# Reshaping a nanobody against a TraR/DksA family regulator

Let us begin with a glycine, tucked between a glutamate and a cysteine in a loop of our target, a TraR/DksA family transcriptional regulator. With no side chain, it had only backbone to offer a partner.

Here was the target: MTADTLQAYKQRLEAQLGEIRRAVSEHDQGLRDSHSTTVDFTGPDRASELEGLEVENRVLDSEENLIAKIEHALGRIDSGAYGLCEGCGEPIPEARLDAKPSVSLCVDCQSEKEAAEG

And here was our starting binder, a nanobody: QVQLVETGGGLVQAGGSLRLSCAASGRTGGIYIMAWFRQAPGTEREFVALIYKRGKTQYADSVKGRFVISRDNDKNMAYLQMNSLKSEDTAIYYCGARTFGGGGGDPEGEEGYYWGQGTQVTVSS

The two are predicted to dock like this:
């Protein structure tokens, strides 16, 4: 992988990480604002408020999982291991990296991981 | 959590051979690399050999042609056949394992491995 291509992936990952971290901060502030207001949850809109909190929590969990994948990929760029499949050591096709720069496994090893995790 | 136990260390004359074994237990289904590192007194732990789940191998230059790593995925075992041993091969040998999603950079670096307790190999001249 050329240094220019590697730098391009790093820049995409850093940009994506910044966007997601900003989105997580906004959701976390919204959750705190909901909980820190003196809203009476025993009223008629309690079910709607609880539903909204559940949706926001699911979004935060999904974004945190993506953050972890992006941070992992950035760490691999820094160590010189980016672009190699963690499962077999062979190069990950650039088409797969272009579609999802945060991947660390080729398609075959991704399938093996999912089967092993059940 | 992965636990690793090394066996097969001992004293051997220069030019001799030893075979090290490493047994993995615990959450072994996600292990994709098994490796051997070694540490002599007063030095940092250094890479010796690794093997991926599908059988691809990598070796430190100092052991190429003399050491052979292998693994048995069904038994969660890794082996290091050490031939033509030299006094500079004297060290504590550690088995390491990396799991999917456990991270770590260059697999020849120490980061991201679970480690065993090590087994002493001593090569007398």
């Amino acid at each position: 992988m050329t240094a220019d291509t590697l730098q391009a992936y790093k820049q995409r990952l850093e940009a994506q990480l910044g966007e997601i971290r900003r989105a997580v901060s906004e959701h976390d502030q919204g959750l705190r604002d909901s909980h820190s207001t003196t809203v009476d949850f025993t009223g008629p809109d309690r079910a709607s408020e609880l539903e909204g909190l559940e949706v926001e929590n699911r979004v935060l969990d999904s974004e945190e999982n993506l953050i972890a994948k992006i941070e992992h990929a950035l760490g691999r760029i820094d160590s010189g291991a980016y672009g190699l499949c963690e499962g077999c050591g062979e190069p990950i096709p650039e088409a797969r990296l272009d579609a999802k720069p945060s991947v660390s496994l080729c398609v075959d090893c991704q399938s093996e991981k999912e089967a092993a995790e059940g | 959590q992965v636990q690793l136990v090394e066996t097969g260390g001992g004293l051997v004359q220069a030019g001799g051979s030893l075979r090290l074994s490493c047994a993995a237990s615990g959450r072994t289904g996600g292990i994709y690399i098994m490796a051997w590192f070694r540490q002599a007194p007063g030095t940092e732990r250094e890479f010796v050999a690794l093997i991926y789940k599908r059988g691809k191998t990598q070796y430190a230059d100092s052991v190429k042609g003399r050491f052979v790593i292998s693994r048995d995925n069904d038994k969660n075992m890794a082996y290091l056949q050490m031939n033509s041993l030299k006094s500079e091969d004297t060290a504590i040998y550690y088995c390491g394992a990396r799991t999917f999603g456990g991270g770590g950079g260059d697999p020849e670096g120490e980061e991201g491995y679970y480690w065993g307790q090590g087994t002493q190999v001593t090569v007398s001249s």

Every complex I will describe was modeled, and every binding outcome is a prediction from those models rather than a measurement. Numbering runs sequentially along each chain, with no antibody scheme. A script chose the replacements, and each candidate was compared with the best design so far, the baseline. At the outset, the nanobody had no reliable placement on the target.

## G103Q

As a result of G103Q, predicted affinity held about level. Glutamine added a polar side chain to CDR3, the binder's third binding loop, but the binder still found no convincing position, so there were no contacts to interpret. We stayed with the starting design.

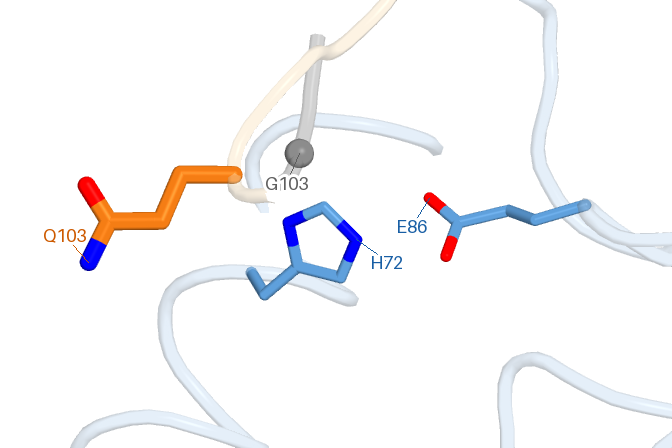
G103Q near target H72 and E86, with the old side chain in gray, the new in orange and target residues in blue. Each close-up shows one of several predicted models, with close polar atoms joined by dashes; the description keeps to bonds found in a majority of the models.

## F100W + G104N

Introducing F100W + G104N into CDR3 raised predicted affinity, and a defined complex emerged. Binder W100 lay against target G87, L105, C109 and K113, while binder N104 rested on target H72. Tryptophan's broader ring plausibly helped span the target's loops and helix, although I cannot divide the credit between the replacements. Both entered the baseline.

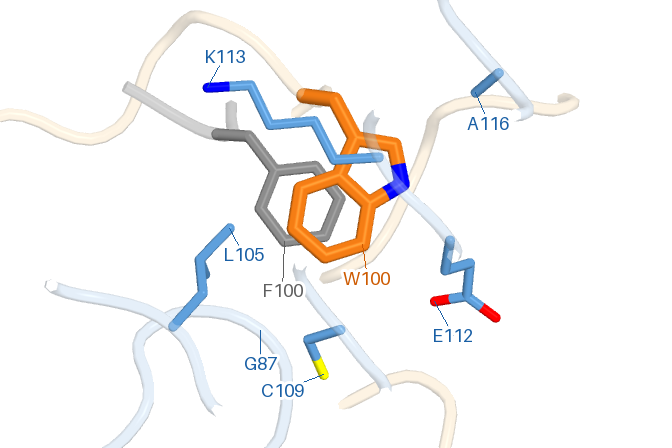
F100W among target G87, L105, C109, E112, K113 and A116.

## Y52Q

When Y52Q was modeled, the complex was greatly destabilized. In CDR2, the tyrosine had lain along target G87, C88 and G89; with glutamine, the binder could no longer be placed reliably. Glycines leave backbone exposed, and a flat ring probably covered it better than a flexible amide could. The baseline stood.

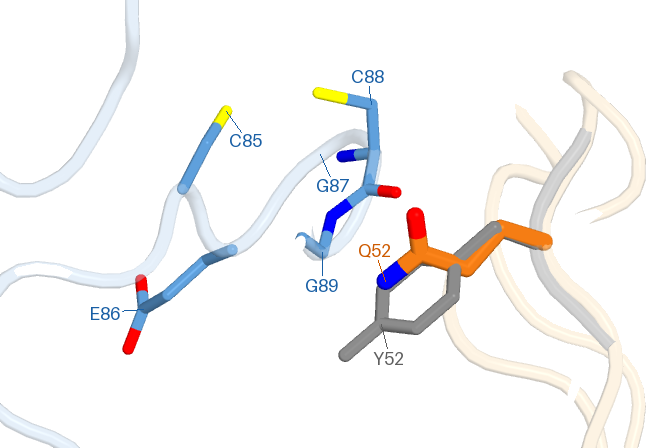
Y52Q laid onto the earlier pose, beside target C85 through G89.

## Y52R + G105H

As for Y52R + G105H, this candidate was predicted to bind more loosely. The arginine kept tyrosine's contacts with target C88 and G89 and hydrogen-bonded to the backbone of E86, but gave up G87. In CDR3, binder G105 had grazed target H72 and E86, whereas histidine made no lasting contact. Either change could have been costly, and neither was kept.

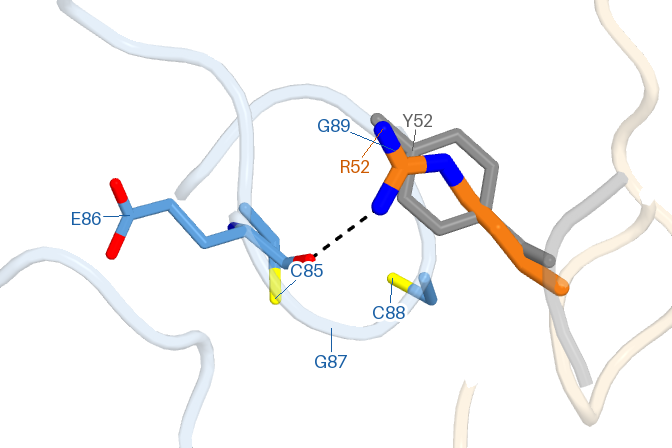
Y52R beside target C85, E86, G87, C88 and G89.

## R54W

With R54W, computed affinity fell sharply. This CDR2 arginine had only brushed target C88, C106, D108, C109 and E112, yet tryptophan left the binder without a settled position. Notice that two of those neighbors were acidic. Losing a positive charge there, or adding a rigid bulk, may have mattered more than such light contacts suggested. Arginine stayed.

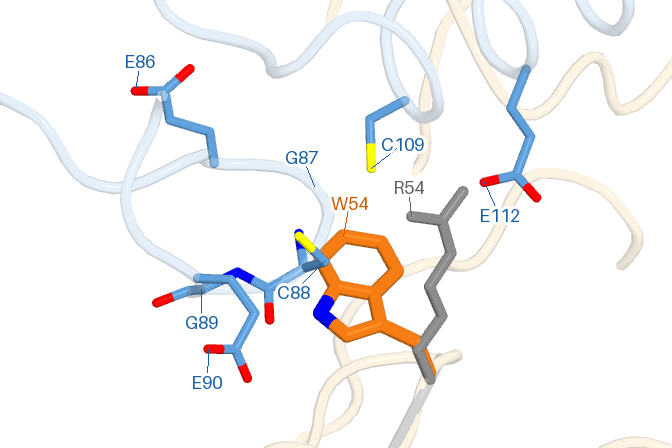
R54W laid onto the earlier pose, near target E86 through E90, C109 and E112.

## Y52M

Putting Y52M into the binder greatly lowered its predicted affinity. Where tyrosine had covered target G87 through G89, methionine yielded no dependable complex. Methionine is hydrophobic but flexible, so I infer that greasiness alone could not substitute for a ring. We kept the baseline.

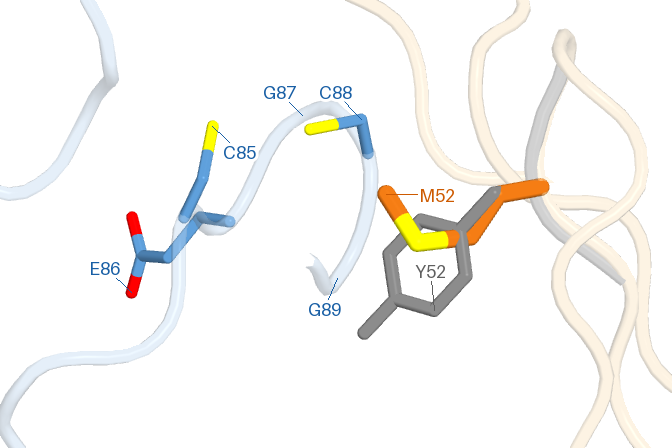
Y52M superimposed on the earlier pose, with target C85 through G89.

## Y32Q + R54K

Modeling Y32Q + R54K destabilized the complex. In CDR1, binder Y32 had leaned on target G87, while glutamine only skimmed E86 and G87. The lysine, in place of arginine's light contacts, sat against target C88 and formed a salt bridge with E112. Lost ring packing may have outweighed that bridge, but the two effects were not separated. The pair was dropped.

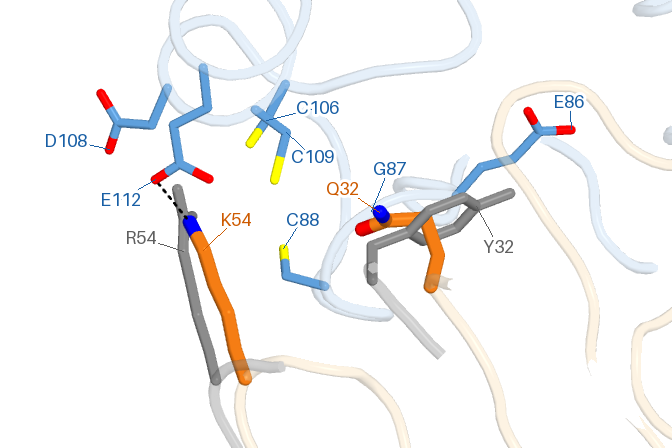
Y32Q + R54K with target residues including E86, G87, C88 and E112.

## K53H + G101L

Turning to K53H + G101L, the binder was predicted to hold the target more tightly. In CDR2, lysine had scarcely reached target E112; histidine hydrogen-bonded to it and to the backbone of target G87. In CDR3, glycine had grazed target E117, while leucine settled against A116 and E117.

Elsewhere, binder K56 gained a salt bridge with target E90, and binder P107 met target E86. The benefit may therefore have come from a better seating of the whole interface. Both replacements were carried forward.

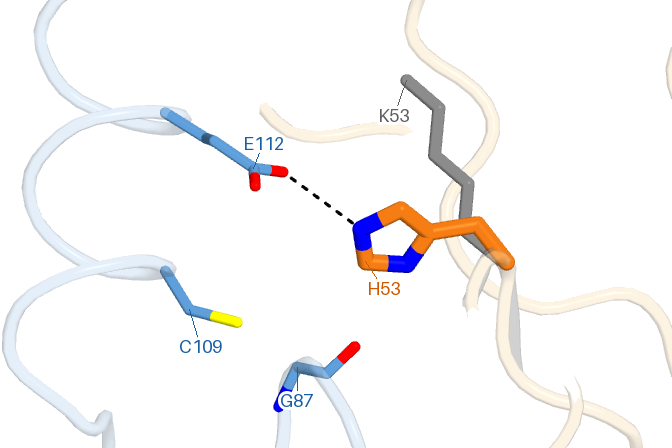
K53H with target G87, C109 and E112.

## R54V

As a result of R54V, predicted affinity dropped steeply. In this baseline the arginine formed a salt bridge with target E112, and with valine no trustworthy arrangement remained. A short, uncharged side chain presumably had no way to engage that glutamate. We retained arginine.

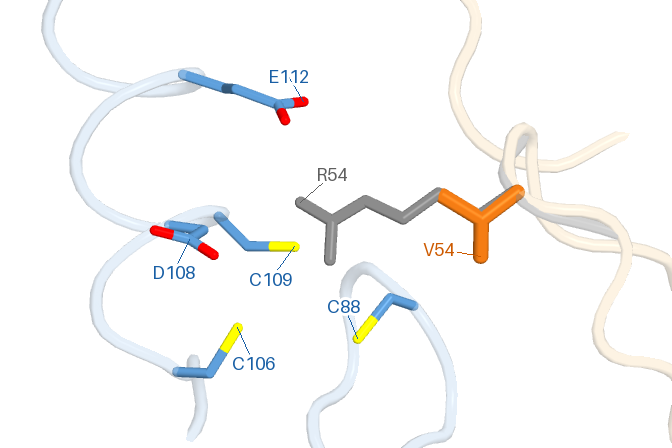
R54V laid onto the earlier pose, near target C88, C106, D108, C109 and E112.

## W100E

Introducing W100E cut computed affinity severely. The tryptophan had spanned target G87, L105, C109, E112, K113 and A116, whereas glutamate kept no stable contact. A negative charge probably suited neither the nonpolar surface nor the nearby acids.

The rest of CDR3 rearranged. Binder L101 left target E117 and gained L105 and K113, the backbone of binder G103 hydrogen-bonded to target E86, and binder P107 lost that same glutamate. The new contacts did not compensate, and the baseline stood.

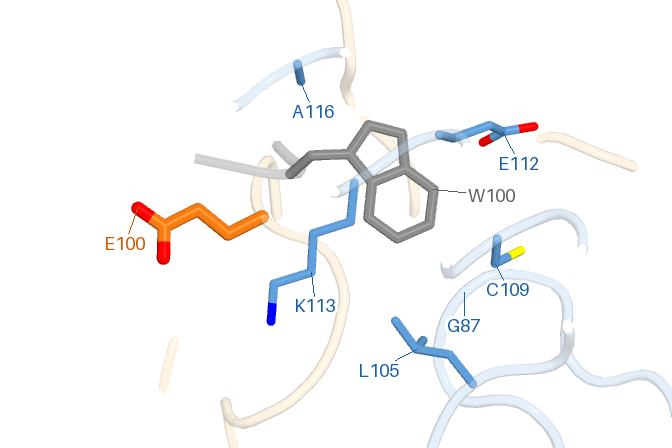
W100E among target G87, L105, C109, E112, K113 and A116.

## R54Y + W100Y

When R54Y + W100Y was modeled, the complex was strongly destabilized. The arginine's bridge to target E112 and the tryptophan's broad footprint around target L105 and C109 gave way to an uncertain placement. With both changed at once, this candidate could not tell us which loss weighed more. Neither replacement was kept.

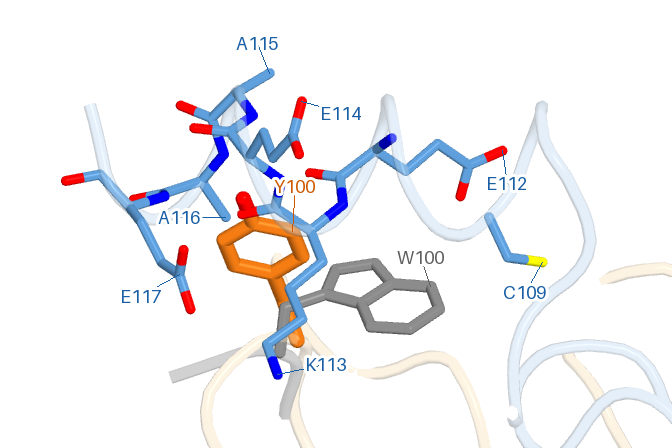
W100Y laid onto the earlier pose, near target C109 and E112 through E117.

## K56W

In the case of K56W, predicted binding was far looser. This CDR2 lysine had rested on target G89, hydrogen-bonded to its backbone and paired with E90. With tryptophan, the binder had no clear position, probably because an uncharged ring could not reproduce the work of a flexible chain with a positive tip. Lysine remained.

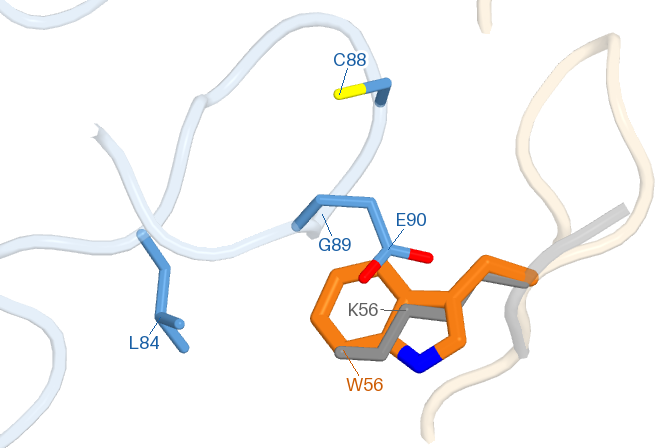
K56W superimposed on the earlier pose, with target L84, C88, G89 and E90.

## Y52R

Following Y52R, now made alone, predicted affinity decreased greatly. Tyrosine's packing on target G87 through G89 was lost, and this time no reliable complex formed. Positive charge apparently could not replace the ring, even beside a loop flanked by glutamates. The baseline was unchanged.

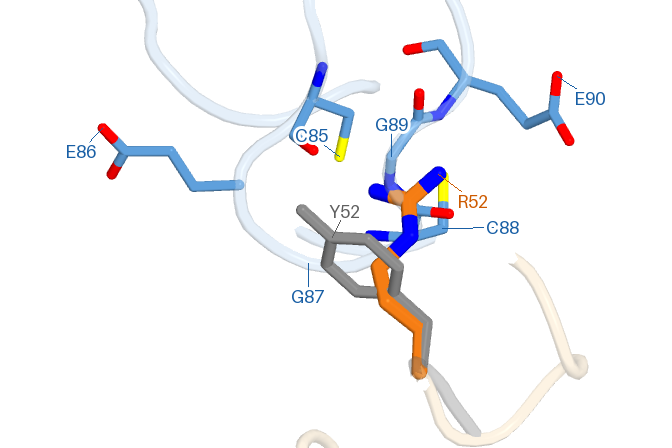
Y52R laid onto the earlier pose, beside target C85 through E90.

## Y52F

Introducing Y52F raised the binder's predicted affinity. Phenylalanine covered target G87, C88 and G89 just as tyrosine had. Set beside glutamine, methionine and arginine, this suggested that the aromatic ring was what counted. The unchanged contacts did not explain why removing the hydroxyl helped. F52 joined the baseline.

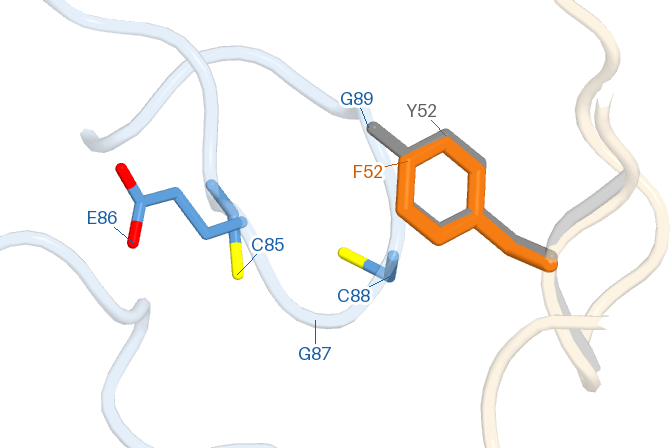
Y52F beside target C85, E86, G87, C88 and G89.

## W100Y

When W100Y was modeled alone, the complex became much less stable. Tryptophan had reached from target G87 and L105 to the helix bearing K113 and A116; tyrosine left the binder without a dependable position. Here, being aromatic seemed insufficient, and the larger double ring probably mattered. We kept tryptophan.

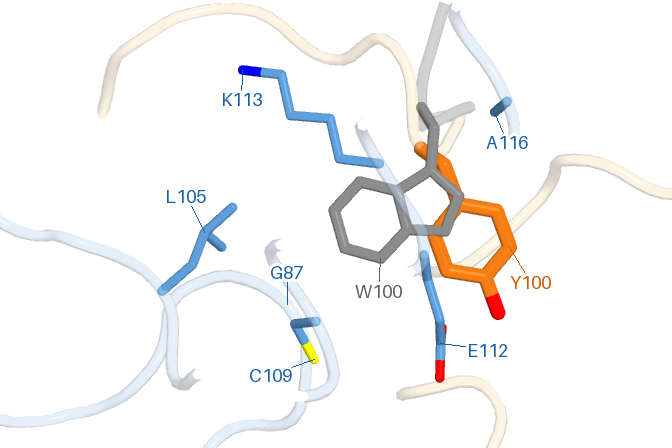
W100Y laid onto the earlier pose, among target G87, L105, C109, E112, K113 and A116.

## T99S

As for T99S, this candidate was predicted to bind more tightly. Neither threonine nor serine made sustained contact with the target, so the contacts offered no explanation. Removing a methyl group next to binder W100 might have eased the shape of CDR3, but that is conjecture. S99 was carried forward.

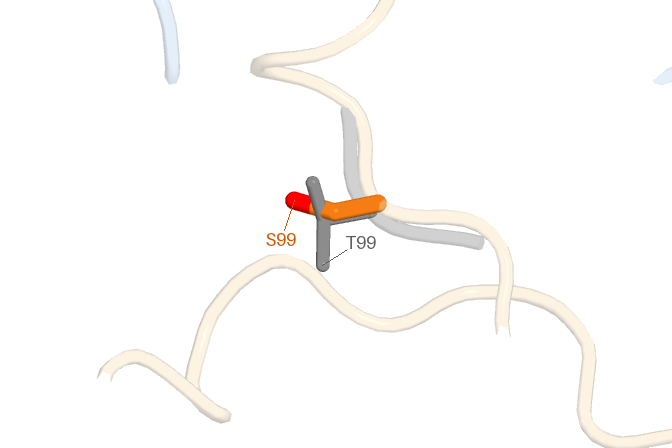
T99S, with no target residue close enough to be drawn.

## D106Y

As a result of D106Y, computed affinity fell a long way. This CDR3 aspartate had formed a salt bridge with target R76. Tyrosine instead lay against target H72, G75 and R76 and hydrogen-bonded to the H72 backbone, while binder L101 picked up target E117.

Meanwhile, binder N104 lost its hydrogen bonds to target E86 and S104 and its contact with L105. The added packing seems to have been a poor trade for that polar network. Aspartate stayed.

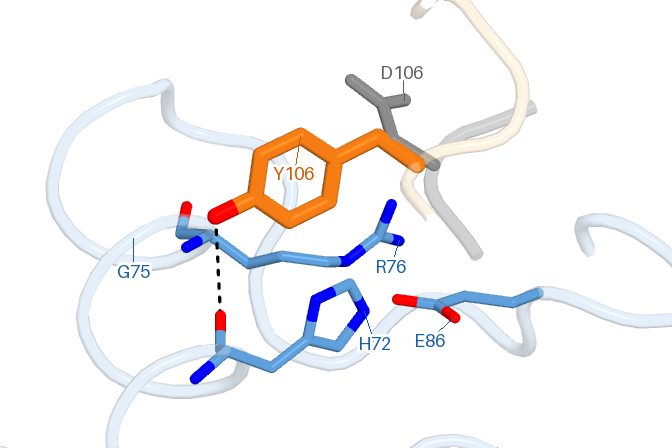
D106Y with target H72, G75, R76 and E86.

## G105K

Placing G105K in the binder lowered predicted affinity substantially. The glycine's backbone had hydrogen-bonded to target E86, whereas lysine merely skimmed H72 and E86. Glycine allows backbone shapes that other residues resist, which could account for this and would also fit histidine's earlier lack of contact. The replacement was set aside.

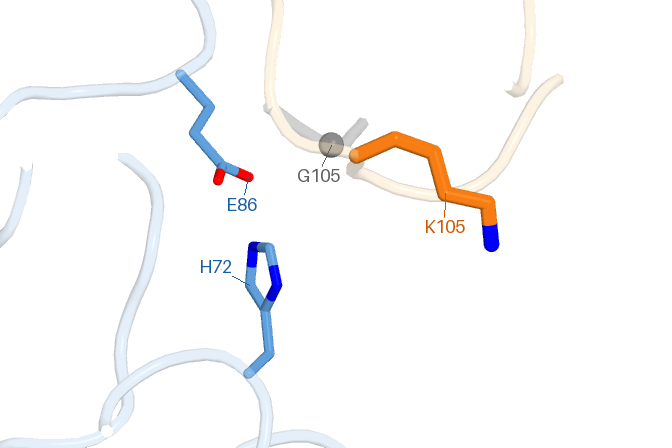
G105K near target H72 and E86.

## The resulting design and what the target asked for

The best design carried Y52F + K53H + T99S + F100W + G101L + G104N. It was predicted to bind far better than the starting nanobody, with a confidently modeled interface.

Its sequence was: QVQLVETGGGLVQAGGSLRLSCAASGRTGGIYIMAWFRQAPGTEREFVALIFHRGKTQYADSVKGRFVISRDNDKNMAYLQMNSLKSEDTAIYYCGARSWLGGNGDPEGEEGYYWGQGTQVTVSS

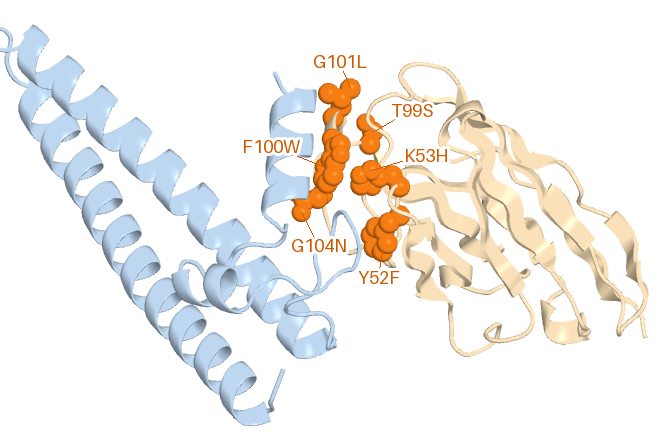
The whole final complex, with the target in pale blue, the binder in pale orange and side chains that differ from the start as orange spheres.

So what did the predictions favor? First came aromatic rings matched to their surfaces. Binder F52 covered the target's G87 to G89 loop, with binder Y32 also on G87. Binder position 100 called for tryptophan, spanning that loop, target L105 and the neighboring helix.

Second came complementary charges: binder R54 with target E112, binder K56 with target E90, and binder D106 with target R76. Binder H53 added a hydrogen bond to target E112.

Third came a closely fitted CDR3, with serine at 99. Binder N104 hydrogen-bonded to target E86, S104 and K113, while binder G105 and P107 also engaged E86. The binder's H53, L101 and N104 all arrived in paired replacements, so their individual worth remained open, and L101 was not among the final contacts.

The predictions argued against giving up the ring at binder position 52, shrinking or charging the tryptophan at 100, trading the charges at 54, 56 or 106 for hydrophobic side chains, and putting a large residue at 105. Even a replacement that made new contacts could weaken predicted binding when existing ones were lost along the way.